Swapping antibody side chains against a glutaredoxin-like domain

The binder, an antibody Fv, covers a surface of hydrophobic strand residues, loops and arginine-bearing helices on a glutaredoxin-like domain (DUF836) from the pseudomallei group. Every structure and outcome here is computed, and none is measured.

Target: MSSAARFTLYGRGWCHLCDDMRDALAPVAAEFSAGVDYVDIDADPALVARYDEDVPVLLLDGIEVCRHRFDDARVREALARRAP

Starting binder: VH: EVQLVESGPALVKPTQTLTLTCSFSGFSLSTDFVYASWIRQPPGKALEWLALIDLSEDSDYITYSSSLKTRLTISKDTSKSQVVLTMTNMDPVDTATYYCARLSALEKNQPPTIDLWGRGTLVTVSS VL: QPVLTQPPSASGTPGQRVTISCSGSSSNIGAYAVSWYQQVPGTAPKLLIYGNNKRPSGVPDRFSGSKSATSASLAISGLQSEDEADYYCAAFDLSLGDPAVFGGGTKLTVL

A model of the two together, with the target as the first chain:
């Protein structure tokens, strides 16, 4: 039994870049049957302290793959590295 | 043989900056999904993750511990097969064994996992 | 104060089965893979379990891992004296953003 790929996207409300990344990620995540956790950093003071002006930040399996804008090539490279 | 070896000072005074070097060999960066990390362990206490760096030649991605990020800097020099950690403003509570570690995907569809640890280097912070 | 909570100690006699728990939350164990590390006193840790329940090459099949809800468990069957060590669980925690957080560790004594 394998562990399915899982993305974590840190973002906040009223954030066009966050919305853009979420929209760009959705079809790629669906293609690879990967889960997506969207996390609103404003619900957690520790996350605000960590990511504040850096959102959106995208992680795959807890390791950052890109931030600010969706990087399709980097995301696909990270997904491919899971299949050695 | 794959090896990770930590080096650095055994004794550091409070407020000084600690610099640790991890020398690595025996694995291919061109064919493996590989990261390096630093983890520390105070005497008799639990493991604490400090930092992670992507060892790919084309990558600049770095992650720091949420609690220690303002004090840490990690870098790599792939031509020397080295990873360097610096930690500023050392305090006696930072006394610990510092480990270098490798992360890789051990199996298809698995996330990267720490699969190799260095022997560790004890750093004592004392006046 | 570790995000993942383990009992500080466990014990058993040779041949017995022992379990070590690792309690987390929906932000870590509930959603993400758990790994386990064995640390024999005076040595560096080594990987024991990855992907919740998988063994790397060289780890005997008497070590097994499992996960239910927000808790993980390491089981050691046929306990042997060389199993006396510290055991740590680890997972990603999305509330902190750290690629791994470790449990507080469990010292296993073989009586």
């Amino acid at each position: 039994m394998s562990s399915a790929a899982r993305f974590t996207l840190y973002g906040r409300g009223w954030c066009h870049l966050c919305d853009d990344m979420r929209d760009a990620l959705a079809p790629v995540a669906a293609e690879f049957s990967a889960g997506v956790d969207y996390v609103d950093i404003d619900a957690d003071p520790a996350l605000v302290a960590r990511y504040d002006e850096d959102v959106p930040v995208l992680l795959l399996d807890g390791i950052e793959v890109c931030r600010h804008r969706f990087d399709d090539a980097r995301v696909r490279e990270a997904l491919a590295r899971r299949a050695p | 043989e794959v090896q990770l070896v930590e080096s650095g000072p055994a004794l550091v005074k409070p407020t000084q900056t600690l610099t640790l070097t991890c020398s690595f060999s025996g694995f291919s960066l061109s064919t493996d999904f590989v990261y390096a990390s630093w983890i520390r362990q105070p005497p008799g206490k639990a493991l604490e993750w400090l930092a992670l760096i992507d060892l790919s030649e084309d990558s600049d991605y770095i992650t720091y511990s949420s609690s220690l990020k303002t004090r840490l800097t990690i870098s790599k020099d792939t031509s020397k097969s080295q990873v360097v950690l610096t930690m500023t403003n050392m305090d006696p509570v930072d006394t610990a064994t510092y480990y270098c570690a490798r992360l890789s995907a051990l199996e298809k569809n698995q996330p990267p996992t720490i699969d190799l640890w260095g022997r560790g280097t004890l750093v004592t912070v004392s006046s | 104060q570790p995000v993942l909570t383990q009992p500080p100690s466990a014990s058993g006699t040779p041949g017995q089965r022992v379990t070590i728990s690792c309690s987390g939350s929906s932000s870590n164990i509930g959603a993400y893979a758990v790994s386990w590390y064995q640390q024999v006193p005076g040595t560096a840790p080594k990987l024991l379990i990855y992907g919740n329940n998988k063994r790397p090459s060289g780890v005997p099949d008497r070590f097994s891992g499992s996960k239910s809800a927000t808790s993980a468990s390491l089981a050691i069957s046929g306990l042997q004296s060389e199993d006396e060590a510290d055991y740590y669980c680890a997972a990603f925690d999305l509330s902190l953003g750290d690629p791994a957080v470790f449990g507080g560790g469990t010292k296993l004594t073989v009586l």

Numbering runs sequentially along each chain, not by an antibody scheme. Binder residues are marked heavy or light; unmarked ones are the target's. Each mutant is built on and compared with the reference, the best design so far.

Problem: Heavy Lys108 in CDR-H3 grazes Arg82, Ala83 and Pro84, heavy Pro112 rests against Ile63, and light Asp98 in CDR-L3 forms a salt bridge with Arg50. What follows from heavy p.Lys108His/p.Pro112Thr with light p.Asp98Ile?

Solution: Computed binding goes down sharply, and the mutant cannot be placed reliably. Isoleucine cannot pair with arginine's charge, a plausible cause, but the heavy swaps may contribute.

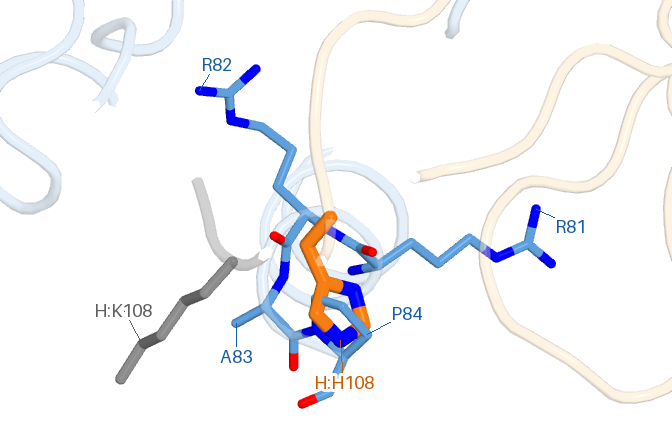
Heavy p.Lys108His overlaid on the reference pose near Arg82, Ala83 and Pro84, with the old side chain gray, the new one orange and target residues blue. Each close-up shows one of several predicted models, with close polar atoms joined by dashes; the text counts only contacts that most of the models share.

Problem: Light Lys54 in CDR-L2 brushes Met1, light Asp98 pairs with Arg50, and light Pro99 skims Gly62 and Ile63. How does light p.Lys54Phe/p.Asp98Gly/p.Pro99Ile fare?

Solution: It is predicted to destabilize the complex greatly, leaving no trustworthy pose. The salt bridge's acid is gone, and adding glycine while removing proline may loosen CDR-L3. These effects cannot be separated.

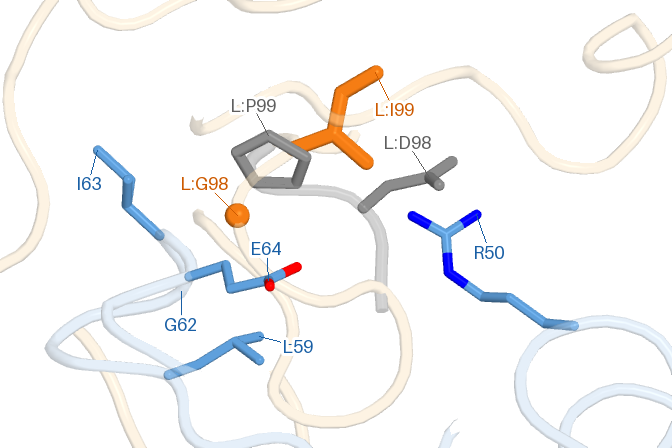
Light p.Asp98Gly/p.Pro99Ile overlaid on the reference pose near Arg50, Gly62 and Ile63.

Problem: Heavy Leu52 in CDR-H2 lies against Ile63, light Phe92 in CDR-L3 covers Thr8, Leu59 and Gly62, and light Asp98 binds Arg50. What about heavy p.Leu52Met with light p.Phe92Met/p.Asp98Ser?

Solution: Computed binding goes far down, with no dependable structure. Flexible methionines may fit the hydrophobic patch less well. Light Asp98 has now been lost in every failed mutant, which makes it a suspect without isolating it.

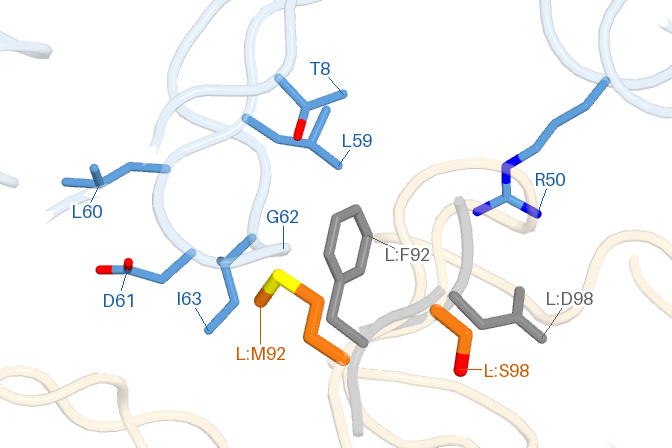
Light p.Phe92Met/p.Asp98Ser overlaid on the reference pose near Thr8, Arg50, Leu59 and Gly62.

Problem: Heavy Tyr61 in CDR-H2 contacts Glu64, Val65, Cys66 and Arg74, and hydrogen-bonds to the Val65 backbone. What does heavy p.Tyr61Leu do?

Solution: The swap is predicted to stabilize the complex, and this mutant becomes the reference. Leucine gives up the hydrogen bond but still meets Val65 and Arg74, whose salt bridge shifts from heavy Asp54 to heavy Asp60. A compact hydrophobic side chain may fit better between strand and helix, letting the arginine change partners.

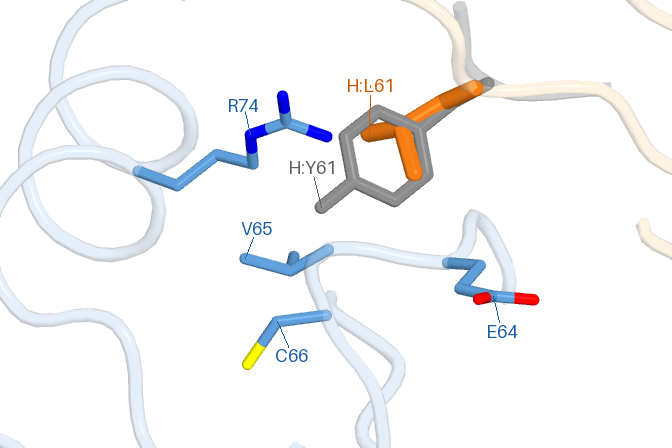
Heavy p.Tyr61Leu beside Glu64, Val65, Cys66 and Arg74.

Problem: Heavy Leu52 sits against Ile63 on a target strand. What happens with heavy p.Leu52Tyr?

Solution: Computed binding goes down steeply. Tyrosine keeps the Ile63 contact and adds a hydrogen bond to the Glu64 backbone. However, heavy Pro112 loses its packing with Ile63, heavy Tyr35 with Arg81, and light Leu94 with Val39. The larger ring probably pushes its neighbors out of position, costing more than the new bond supplies.

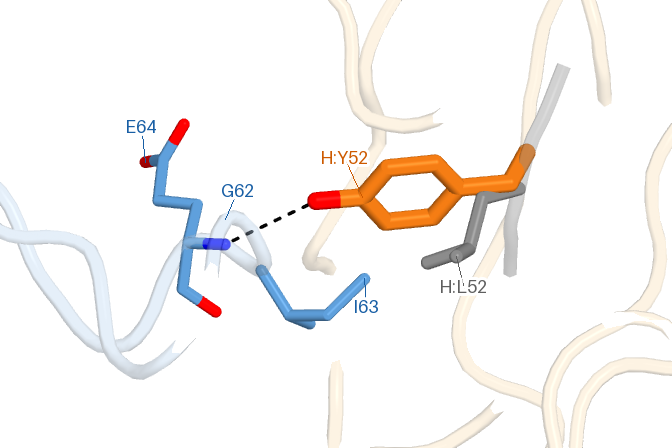
Heavy p.Leu52Tyr beside Gly62, Ile63 and Glu64.

Problem: Heavy Tyr35 in CDR-H1 leans on Ile63 and Arg81 and hydrogen-bonds to the latter. Heavy Ser59 only grazes Arg74, and heavy Glu107 brushes Arg82 and Pro84. How does heavy p.Tyr35Ile/p.Ser59Met/p.Glu107Leu compare?

Solution: A large destabilization is predicted, and the mutant finds no reliable placement. Isoleucine lacks tyrosine's reach and hydroxyl, which may matter most, although removing an acid near Arg82 could also hurt.

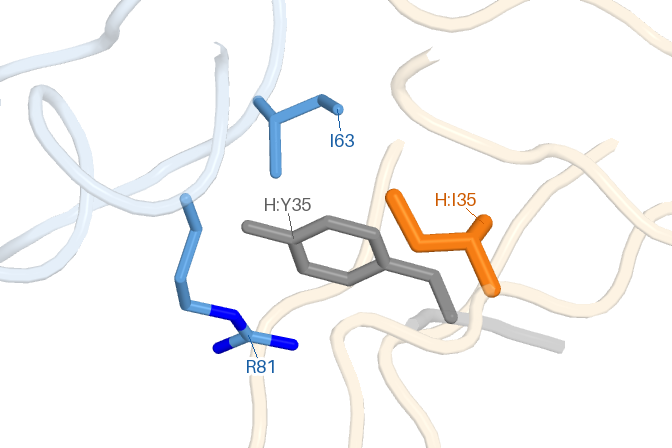
Heavy p.Tyr35Ile beside Ile63 and Arg81.

Problem: Heavy Ser56 in CDR-H2 just reaches Glu77 and Arg81. Light Tyr32 in CDR-L1 lies against Arg6 and hydrogen-bonds to Thr8 and Asp37. Light Leu94 in CDR-L3 contacts Asp37 and Val39, while its backbone bonds to Tyr10. What comes of heavy p.Ser56Gln with light p.Tyr32Phe/p.Leu94Val?

Solution: Computed binding goes up, and all these swaps enter the reference. The longer glutamine hydrogen-bonds to both Glu77 and Arg81, as suits an amide that can donate and accept. Valine keeps the backbone bond and now nestles against Tyr10. Phenylalanine only brushes its predecessor's partners, while light Ala31 loses Arg6 and heavy Lys108 loses its packing with Ala83. The new contacts presumably outweigh the losses, but no single swap can be credited.

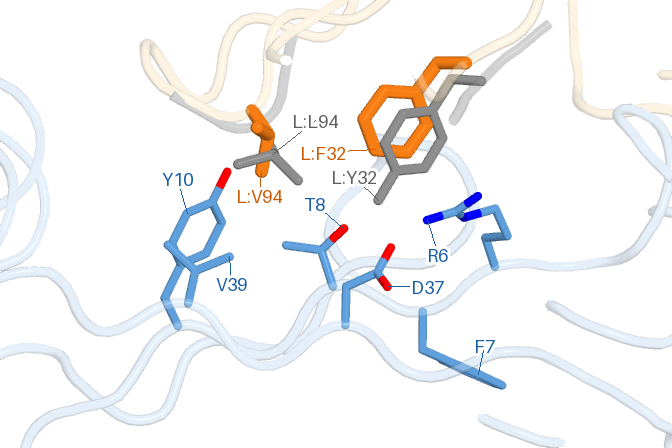
Light p.Tyr32Phe/p.Leu94Val beside Arg6, Thr8, Tyr10, Asp37 and Val39.

Problem: Light Asp98 still forms its salt bridge with Arg50, on a target helix. What is the effect of light p.Asp98Glu?

Solution: This swap alone is predicted to destabilize the complex severely, and no credible pose emerges. Glutamate keeps the charge but is one methylene longer. Together with the isoleucine, glycine and serine mutants, this suggests that the site needs aspartate's geometry as well as its charge.

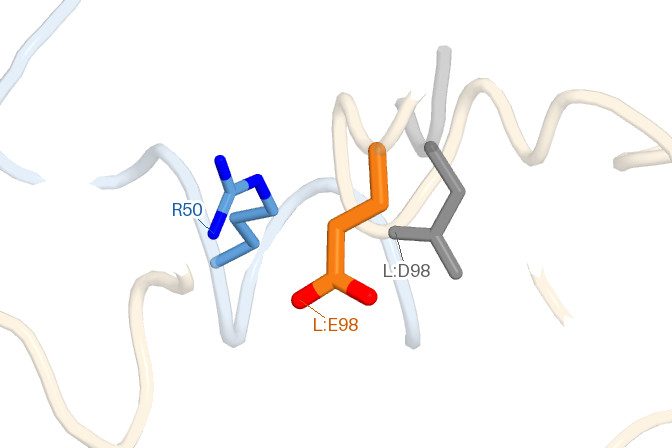
Light p.Asp98Glu beside Arg50.

Problem: Light Gly51 in CDR-L2 has no lasting contact with the target. Where does light p.Gly51Arg lead?

Solution: Down goes computed binding, by a wide margin. The arginine reaches Ser3, a contact that does not explain the drop. Its bulk may strain the loop, or its charge may be unwelcome near Arg82.

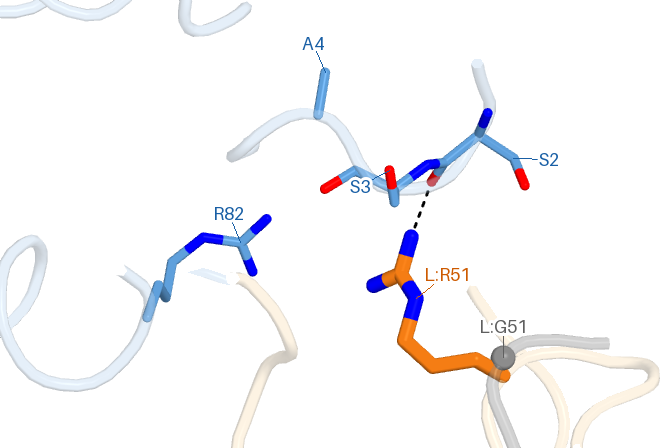
Light p.Gly51Arg beside Ser2, Ser3, Ala4 and Arg82.

Problem: Light Leu96 in CDR-L3 hydrogen-bonds to Arg50 through its backbone. How does light p.Leu96Phe behave?

Solution: Computed binding is essentially unchanged, so the reference keeps leucine. The backbone bond survives, and heavy Lys108 regains its packing with Ala83. A contact made by the main chain probably leaves some freedom in the side chain.

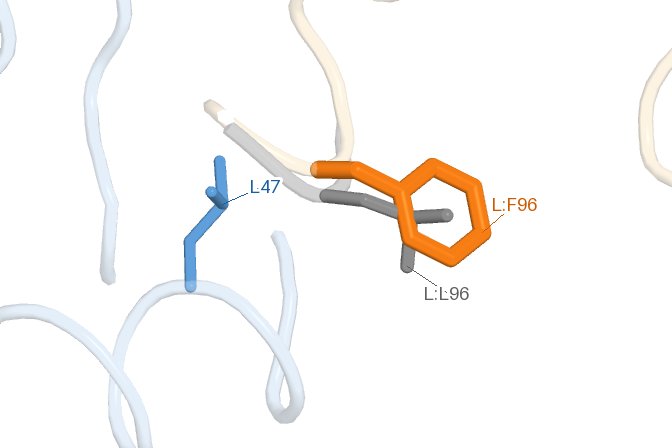
Light p.Leu96Phe beside Leu47.

Problem: Neither heavy Asp32 in CDR-H1 nor light Asn52 in CDR-L2 touches the target consistently, while the backbone of light Gly97 bonds to Arg50. What results from heavy p.Asp32Gln with light p.Asn52Gln/p.Gly97Asn?

Solution: The mutant is predicted to destabilize the complex heavily, and its position is uncertain. A side chain in place of glycine may crowd the CDR-L3 turn that holds Arg50, though the other swaps cannot be cleared.

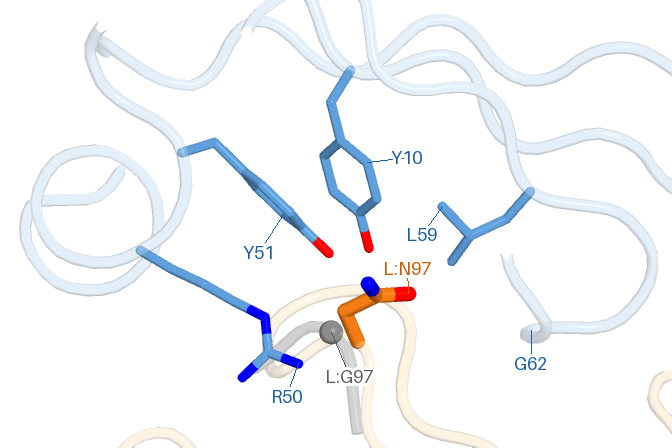
Light p.Gly97Asn overlaid on the reference pose near Tyr10, Arg50, Tyr51 and Leu59.

Problem: Heavy Asp60 in CDR-H2 forms a salt bridge with Arg74. What does heavy p.Asp60Arg bring?

Solution: Computed binding goes down markedly. The new arginine keeps no regular target contact, and light Leu96 loses its backbone bond to Arg50. Reversing the charge likely replaces attraction with repulsion, and the distant loss suggests that the whole binder shifts.

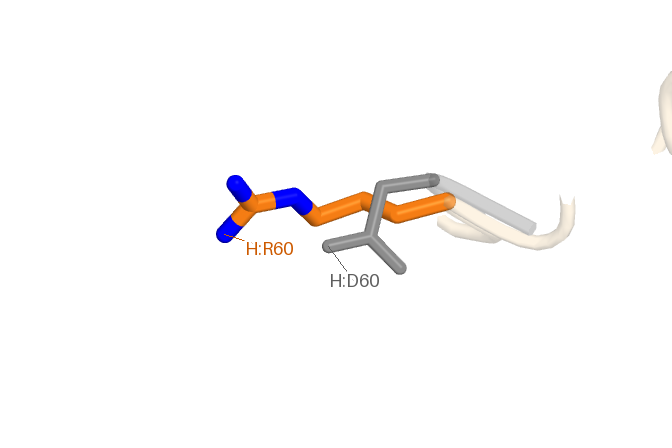
Heavy p.Asp60Arg with the old binder overlaid on the new pose, and no target residue near enough to draw.

Problem: Heavy Tyr35 rests against Ile63 and hydrogen-bonds to Arg81. How does heavy p.Tyr35Arg turn out?

Solution: The prediction is a strongly destabilized complex with no settled pose. Arginine would bring a positive charge beside Arg81 and remove the ring from Ile63. As isoleucine also fared badly, in company with other swaps, the position seems to need both ring and hydroxyl.

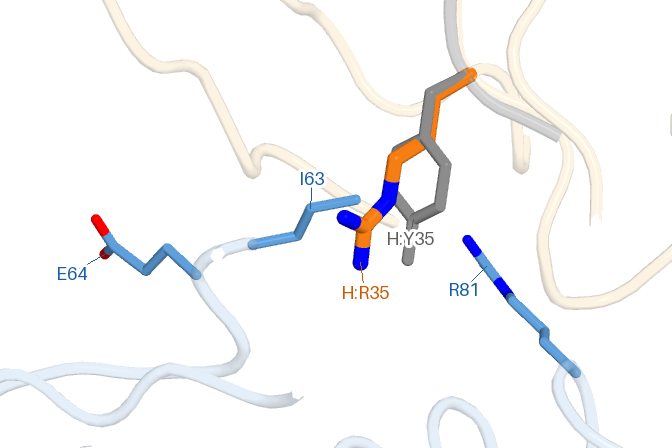
Heavy p.Tyr35Arg overlaid on the reference pose near Ile63, Glu64 and Arg81.

Problem: Heavy Tyr35 links Ile63 and Arg81, heavy Ala105 in CDR-H3 contacts Arg82, and light Ser95 skims Asp44, Ala46 and Leu47. What about heavy p.Tyr35Thr/p.Ala105Ser with light p.Ser95Asp?

Solution: Computed binding goes down a long way, without a reliable structure. Threonine has a hydroxyl but is probably too short to stand in for tyrosine. The new aspartate might also repel Asp44, so the cause remains open.

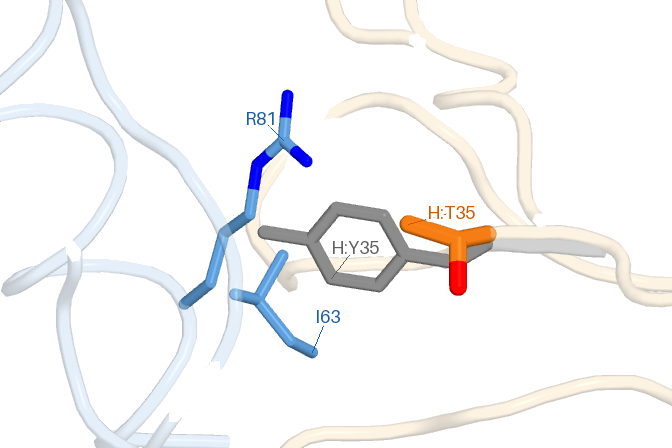
Heavy p.Tyr35Thr overlaid on the reference pose near Ile63 and Arg81.

Problem: Light Phe32 makes only glancing contact with Arg6, Thr8 and Asp37. What does light p.Phe32Trp do?

Solution: It is predicted to stabilize the complex and joins the reference. Tryptophan settles against Arg6 and Asp61. Its broad indole probably spans the space between strand and loop better than phenylalanine, and electron-rich rings make good partners for arginine.

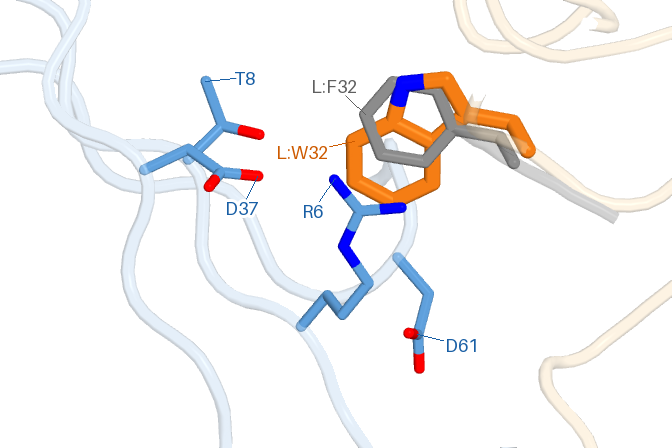
Light p.Phe32Trp beside Arg6, Thr8, Asp37 and Asp61.

This last mutant is the best overall, carrying heavy p.Ser56Gln/p.Tyr61Leu and light p.Tyr32Trp/p.Leu94Val relative to the start. Its computed binding is far higher than the starting binder's, and its interface is modelled with confidence.

Final binder: VH: EVQLVESGPALVKPTQTLTLTCSFSGFSLSTDFVYASWIRQPPGKALEWLALIDLQEDSDLITYSSSLKTRLTISKDTSKSQVVLTMTNMDPVDTATYYCARLSALEKNQPPTIDLWGRGTLVTVSS VL: QPVLTQPPSASGTPGQRVTISCSGSSSNIGAWAVSWYQQVPGTAPKLLIYGNNKRPSGVPDRFSGSKSATSASLAISGLQSEDEADYYCAAFDVSLGDPAVFGGGTKLTVL

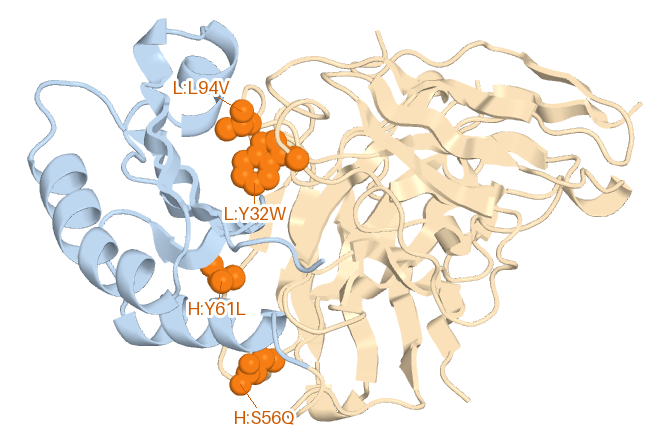
The final complex, with the target pale blue, the binder pale orange and side chains that differ from the start as orange spheres.

The predictions favor a binder that meets the target's helical arginines with well-placed acids and hydrogen bonds. Light Asp98 and the backbone of light Gly97 hold Arg50, heavy Asp60 pairs with Arg74, and heavy Asp54 and heavy Tyr35 engage Arg81. Heavy Gln56 links Arg81 to Glu77, though its benefit is untested alone, and the backbone of heavy Asn109 bonds to Arg82.

On the strands, the models favor hydrophobic side chains of matching size: heavy Leu52 and heavy Pro112 at Ile63, heavy Leu61 at Val65, light Phe92 at Leu59, light Val94 at Tyr10 and the broad light Trp32 at Arg6. Light position 96 accepts leucine or phenylalanine. The predictions argue against arginine at heavy 35, heavy 60 or light 51, a bulky ring at heavy 52, and any tested replacement of heavy Tyr35 or light Asp98, even glutamate for that aspartate.